Scientist: The target is a CREG-like beta-barrel domain-containing protein from Methylophaga sp., with this sequence: MTTISPRQFINTQRYGVLSTFSVAEAGYPFGSIAPYIVTDKGELAIFISHLAEHTHNIQVNPKISLTIFDPKDAANPTAGMRLTCLAVAIPAQDQISLRETYLNKFPDSEMILSLPGFHFYLLKLVKIHLVAGFGQVRWLEAEQLSL

The starting design is a 71-residue minibinder: MSEIEKMAKETIELAKEKGLKAIPVALTMYMGDYQEITDPKLKEKRAKELKELVKYLLKGLEEWKKEIKNQ

Colleague: Every structure and binding effect we discuss is a computed prediction, with nothing measured.

Scientist: Say the first round puts Y30R/E49L into the binder. Y30, in helix 2, lies against target L51 and F118 and hydrogen-bonds to the target's P116 backbone. E49, in helix 3, grazes target H50 and L51. Gain, loss, or no real change?

Colleague: A large predicted loss, so the starting design remains the current lead. The variant cannot be placed reliably on the target. Arginine probably replaces an aromatic ring poorly among hydrophobic neighbours, though E49L may share the blame.

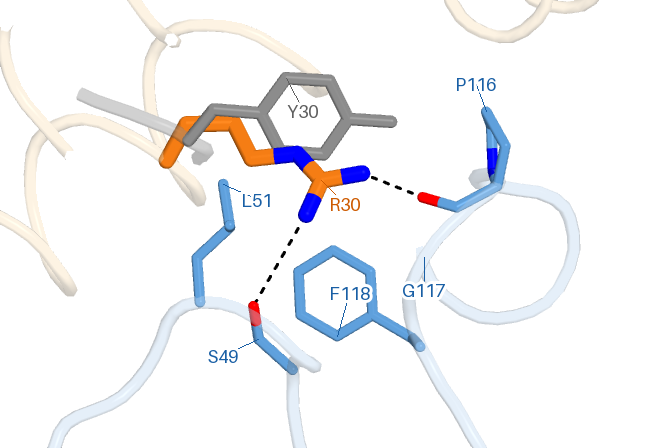
Y30R is shown with the old side chain gray, the new one orange, and target residues including L51, P116 and F118 blue. In every panel, a dashed line is a polar contact in that particular model; only those that persist from model to model count as bonds in the text.

Scientist: Next comes D33I. Binder D33, in helix 2, hydrogen-bonds to target S49 and rests against target L51 and A52. What happens to binding?

Colleague: Predicted binding increases, and this becomes the current lead. Isoleucine gives up the hydrogen bond, keeps target L51 and A52, and reaches target F118. Burying a carboxylate is costly, so this largely nonpolar patch probably prefers a hydrocarbon. Binder D39 also gains a backbone hydrogen bond to target E53.

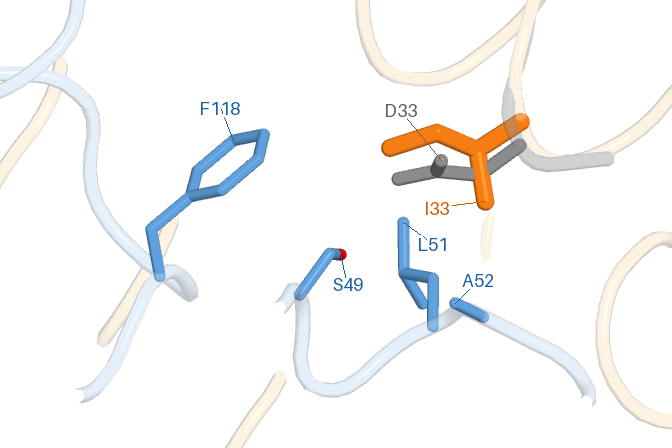
D33I is shown with target S49, L51, A52 and F118.

Scientist: Does binding survive I33Y intact, with tyrosine replacing the isoleucine that meets target L51, A52 and F118?

Colleague: No, it is predicted to weaken sharply, so I33 stays. No dependable bound arrangement emerges. The space is probably too small for a rigid aromatic ring.

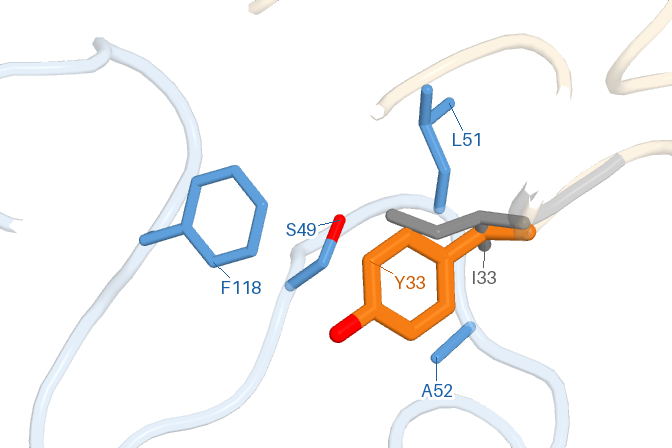
I33Y appears beside target S49, L51, A52 and F118.

Scientist: How does I33V/D39N compare with the current lead? I33 has those same contacts. Binder loop residue D39 touches target A24 and bonds through its backbone to target E53, whose negative charge lies near its own.

Colleague: It outperforms the lead in predicted affinity, and both substitutions carry forward. V33 touches target S49, L51 and A52, but no longer F118. N39 keeps the aspartate's contacts without its charge. Relief of repulsion is plausible, but this round cannot apportion the credit.

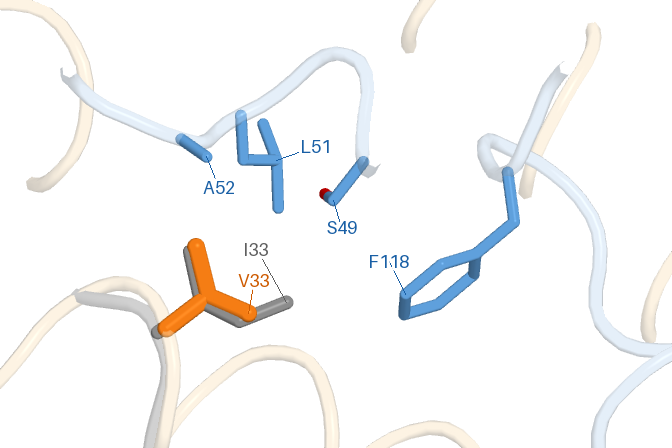
I33V is drawn with target S49, L51, A52 and F118.

Scientist: Would you expect K6R/N39D to destabilise the complex? Binder K6, in helix 1, has no lasting target contact, while N39 touches target A24 and makes the backbone bond to target E53.

Colleague: No, predicted stability stays about the same, and the lead is kept. R6 does not engage the target either. D39 still touches target A24, but loses the bond and brings back the like charge near target E53. Unless R6 compensates, that repulsion seems to matter little.

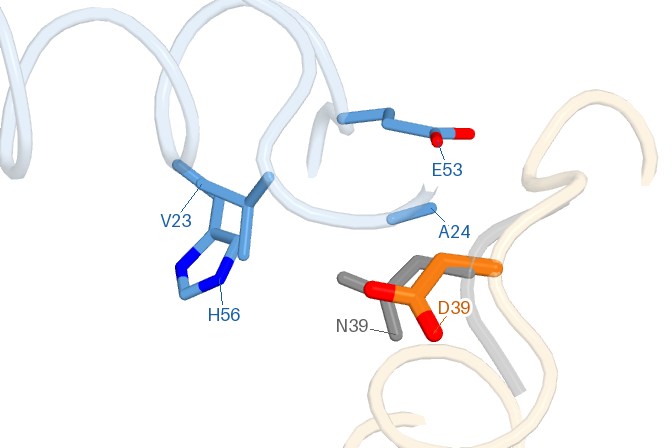
N39D is shown near target V23, A24, E53 and H56.

Scientist: Say the binder takes R46I/E49D, both in helix 3. R46 hydrogen-bonds to the backbone of target H50 and L51 and leans on that leucine, which binder E49 just brushes. Gain, loss, or no real change?

Colleague: A large computed loss, so both are dropped. I46 still touches target L51 but cannot make the hydrogen bonds, and D49 has no persistent contact. Binder M7 gains target H50 and loses target G117, while binder E3 and V33 lose target H50 and S49, respectively. The missing arginine bonds are the likeliest cause, though E49D may contribute.

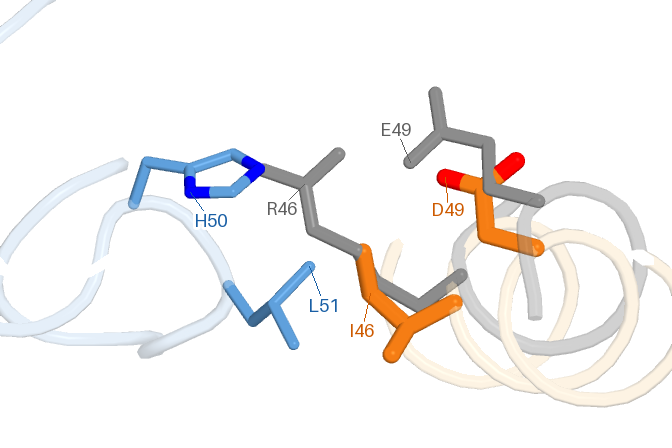
R46I/E49D appears with target H50 and L51.

Scientist: The next round brings E10I/V33L. Binder E10, in helix 1, rests on target P116, and V33 sits against target S49, L51 and A52. What happens to binding?

Colleague: Predicted binding decreases greatly, and the lead stands. There is no trustworthy complex to inspect. Leucine branches farther from the backbone than valine or isoleucine and may fit badly, but its effect cannot be separated from that of E10I.

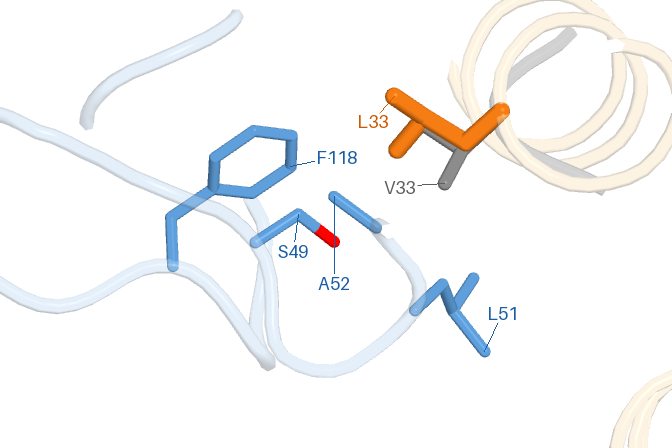
V33L is drawn beside target S49, L51, A52 and F118.

Scientist: Does binding survive E10W/T38N intact? E10 contacts target P116, and binder loop residue T38 hydrogen-bonds to target E53 through both backbone and side chain.

Colleague: No, modelled binding weakens severely, and neither is kept. The binder finds no convincing placement. Tryptophan may crowd target P116, or asparagine may reshape the binder's loop. Both variants that replace E10 fare badly, but each carries another substitution.

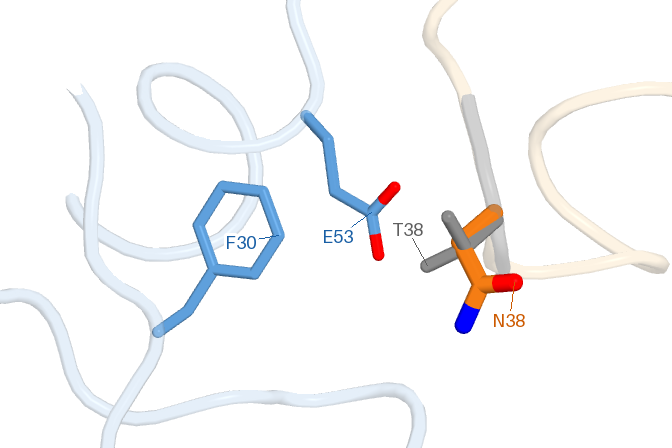
T38N is shown with target F30 and E53.

Scientist: How does M29A compare with the current lead in affinity? Binder M29, in helix 2, lies against target I112, L115 and F118.

Colleague: It is predicted to outperform the lead, and takes its place. A29 retains only the contact with target F118, so the contacts do not explain the gain. Perhaps alanine steadies the helix, or lets the binder settle without having to accommodate a long, flexible side chain.

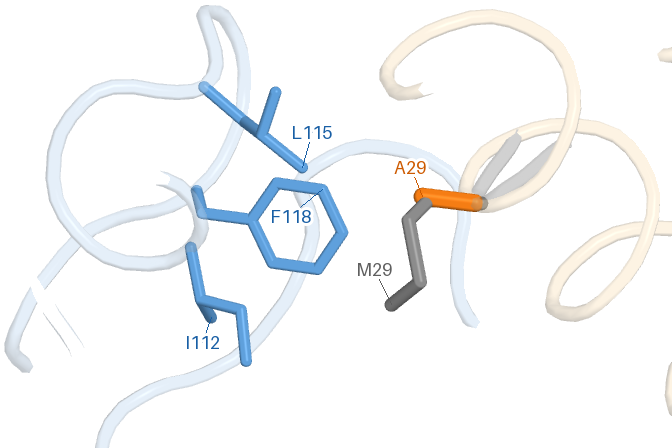
M29A appears beside target I112, L115 and F118.

Scientist: Would you expect N39L to destabilise the complex? The binder's asparagine touches target A24, with its backbone bonded to target E53.

Colleague: Yes, strong destabilisation is predicted, so N39 stays. Leucine touches target V23 as well as A24, but the backbone bond disappears. Binder A22 gains target M111, and binder M7 loses target L51. Aspartate loses the same bond with little apparent cost, so the likelier explanation is that this loop position needs a small polar residue to hold its shape.

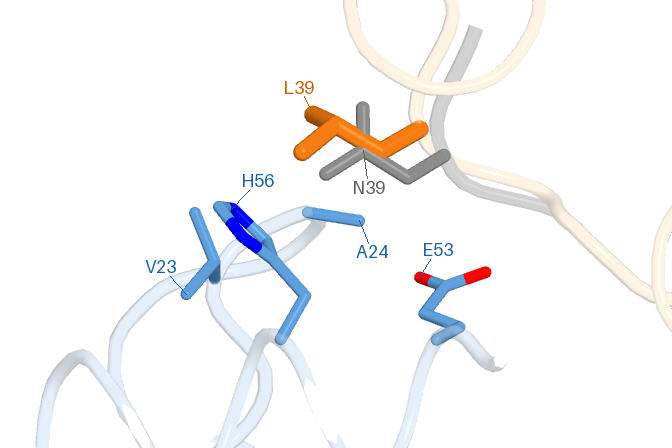
N39L is drawn with target V23, A24, E53 and H56.

Scientist: Say L50F goes into the binder's helix 3, where the leucine only skims target L51. Gain, loss, or no real change?

Colleague: A predicted loss, and L50 is retained. The ring makes no consistent target contact. Binder L14 and A22 gain target M111, but binder E3 loses target H50, and binder M7 loses target L51 and G117. The added bulk may shift how the helices sit.

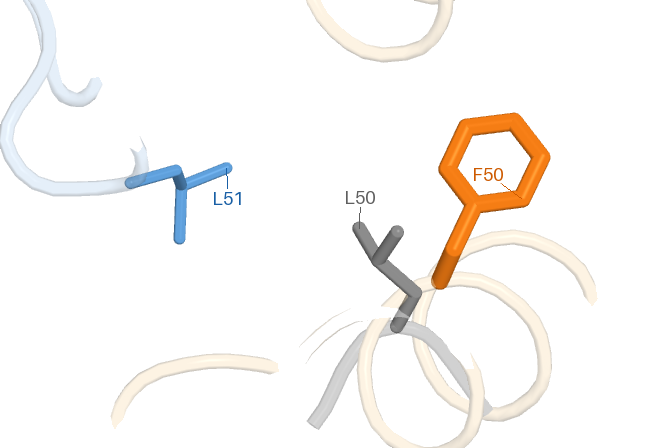
L50F is shown near target L51.

Scientist: Now take A26L, in the binder's helix 2. The alanine has only a glancing contact with target L115. What happens to binding?

Colleague: It is computed to decrease, so A26 stays. Leucine reaches target L115 and P116, and binder A22 gains target M111. However, binder E3 and M7 lose the same contacts as with L50F. The larger side chain may improve local packing while levering the start of helix 1 away.

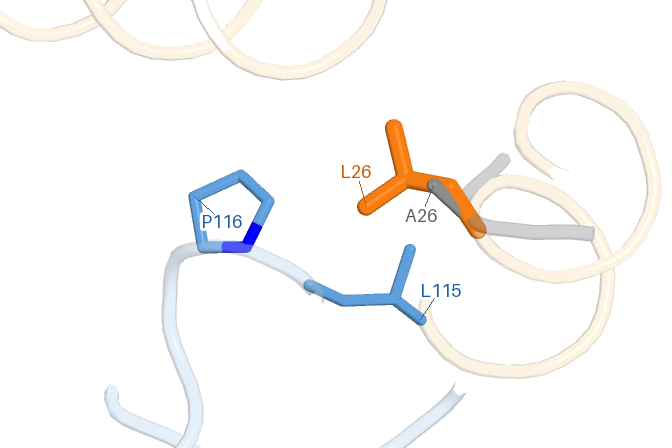
A26L appears with target L115 and P116.

Scientist: Does binding survive I37N intact? This isoleucine in the binder's loop makes only light contact with target L51 and E53.

Colleague: No, it is expected to weaken greatly, and the lead is unchanged. No reliable binding geometry emerges. Such faint contacts hardly explain the loss, but the hydrophobic side chain may brace the loop that presents binder T38 and N39.

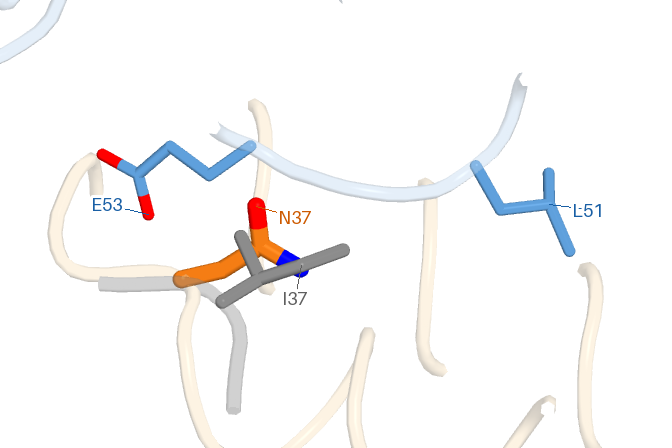
I37N is drawn beside target L51 and E53.

Scientist: How does V33I/E62K compare with the current lead? V33 meets target S49, L51 and A52, while binder E62, in helix 3, has no regular target partner.

Colleague: It matches the lead closely in predicted affinity and is not adopted. I33 trades target S49 for F118, and K62 remains unengaged. Binder A29 loses target F118, and binder Y30 loses its packing against target P116. Valine and isoleucine seem about equally suitable here, which leaves the earlier I33V/D39N gain without a clear single cause.

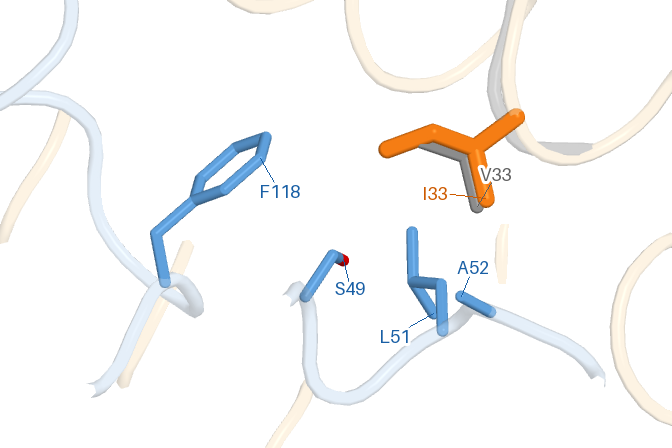
V33I is shown with target S49, L51, A52 and F118.

Scientist: Would you expect R46L to destabilise the complex? It replaces the binder arginine that lies along target L51 and bonds to the backbone of target H50 and L51.

Colleague: Yes, the prediction is a far less stable complex with no well-defined arrangement, so R46 stays. This time the substitution stands alone. Like isoleucine, leucine has no side-chain hydrogen-bond donors, which supports the idea that arginine anchors the binder to the target's backbone.

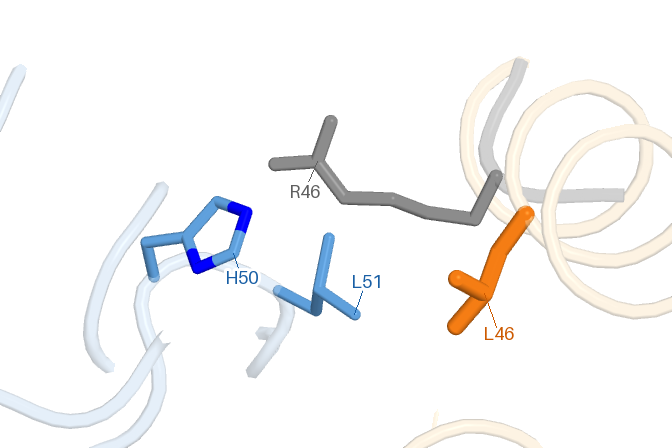
R46L appears beside target H50 and L51.

Scientist: Say V25F/V33L goes into the binder's helix 2. V25 touches target M111, and V33 touches target S49, L51 and A52. Gain, loss, or no real change?

Colleague: A large predicted loss, and neither carries forward. F25 spreads across target M111, I112 and L115, while L33 keeps only target L51. Binder K21 and A22 gain target M111, but binder E3 and M7 lose the same contacts as with A26L. Either larger residue could tilt the binder. V33L is again suspect, and again has company.

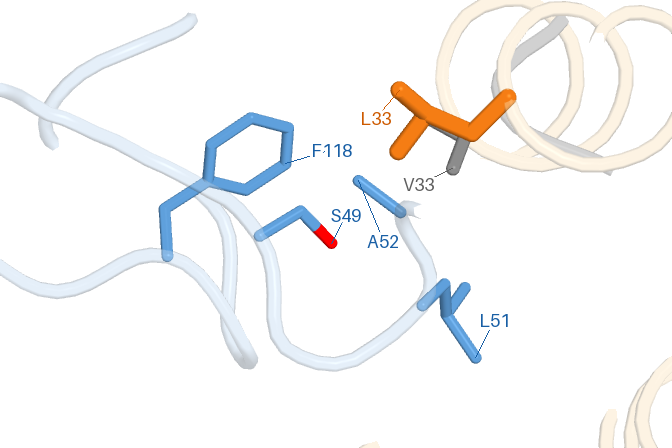
V33L is drawn with target S49, L51, A52 and F118.

Scientist: Next is E49A, at the binder glutamate that grazes target L51. What happens to binding?

Colleague: Modelled binding decreases, so E49 remains. Alanine has no stable target contact. Binder L14 and A22 gain target M111, while binder M7 loses target L51 and G117. The effect is probably indirect: glutamate might help position binder R46, one helical turn away.

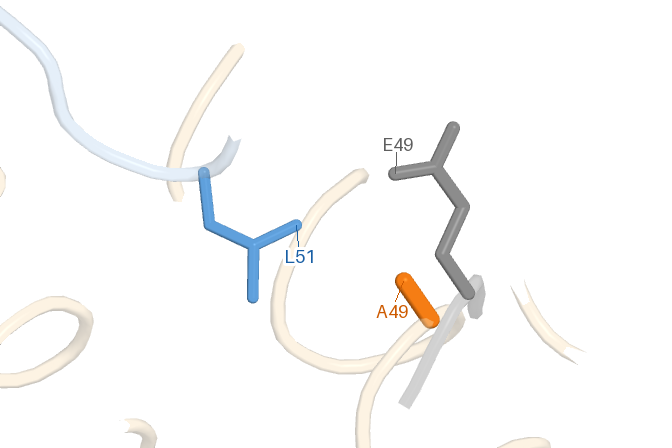
E49A is shown near target L51.

Scientist: Does binding survive T38R intact? Both the backbone and the hydroxyl of binder T38 hydrogen-bond to target E53.

Colleague: Yes, predicted binding is essentially intact, though the lead keeps T38. Arginine preserves only the backbone bond, suggesting that the hydroxyl is dispensable. A positive charge near target E53 might also offset its loss.

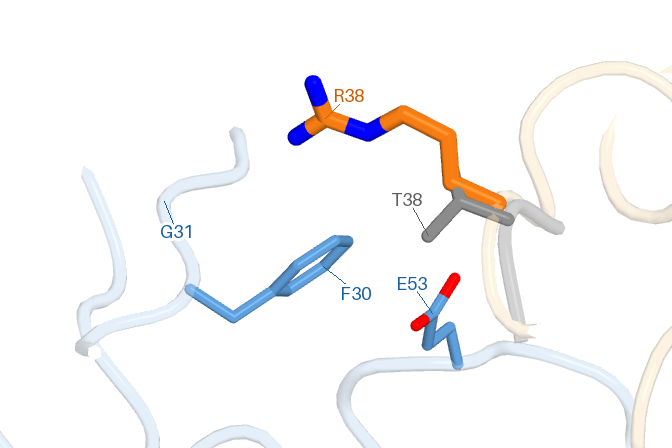
T38R appears with target F30, G31 and E53.

Scientist: Which design is best overall?

Colleague: The one carrying M29A/D33V/D39N, which is predicted to bind far better than the start and has a confidently modelled interface. Its sequence is: MSEIEKMAKETIELAKEKGLKAIPVALTAYMGVYQEITNPKLKEKRAKELKELVKYLLKGLEEWKKEIKNQ

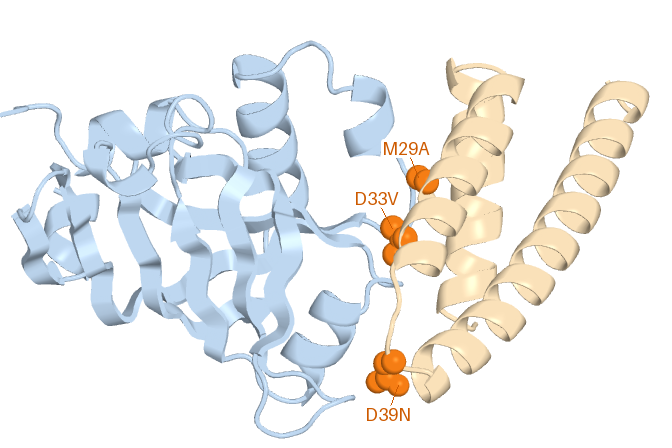
The whole final complex is shown with the target pale blue, the binder pale orange, and side chains that differ from the start as orange spheres.

Scientist: So what does this target want from a binder?

Colleague: The predictions favor compact nonpolar packing around target L51, A52 and F118, supported by hydrogen bonds to the target's backbone. On the binder, that means arginine at 46 for the backbone of target H50 and L51, and probably tyrosine at 30 for target L51, P116 and F118. Binder position 33 suits valine or isoleucine, and alanine does better than the larger alternatives tried at 26 and 29.

In the binder's loop, they favor isoleucine at 37, threonine or arginine at 38 with its backbone bonded to target E53, and a small polar residue at 39. Binder E49 and L50 are worth keeping despite their faint contacts.

Along helix 1, binder E3 meets target H50, and binder M7 meets target L51, P116 and G117. Losing contacts there often accompanies weaker predicted binding. Binder E10, L14, K18 and V25 cover the target's stretch from E110 to P116, including a salt bridge from binder K18 to target E110, while binder L42 rests against target E53 and H56. None of these binder residues is tested alone.

The predictions argue against tyrosine at binder position 33, leucine at 39, a purely hydrophobic side chain at 46, and extra bulk that gains local contacts while unseating helix 1. Leucine at 33 and phenylalanine at 25 also look risky, though that evidence comes only from paired substitutions.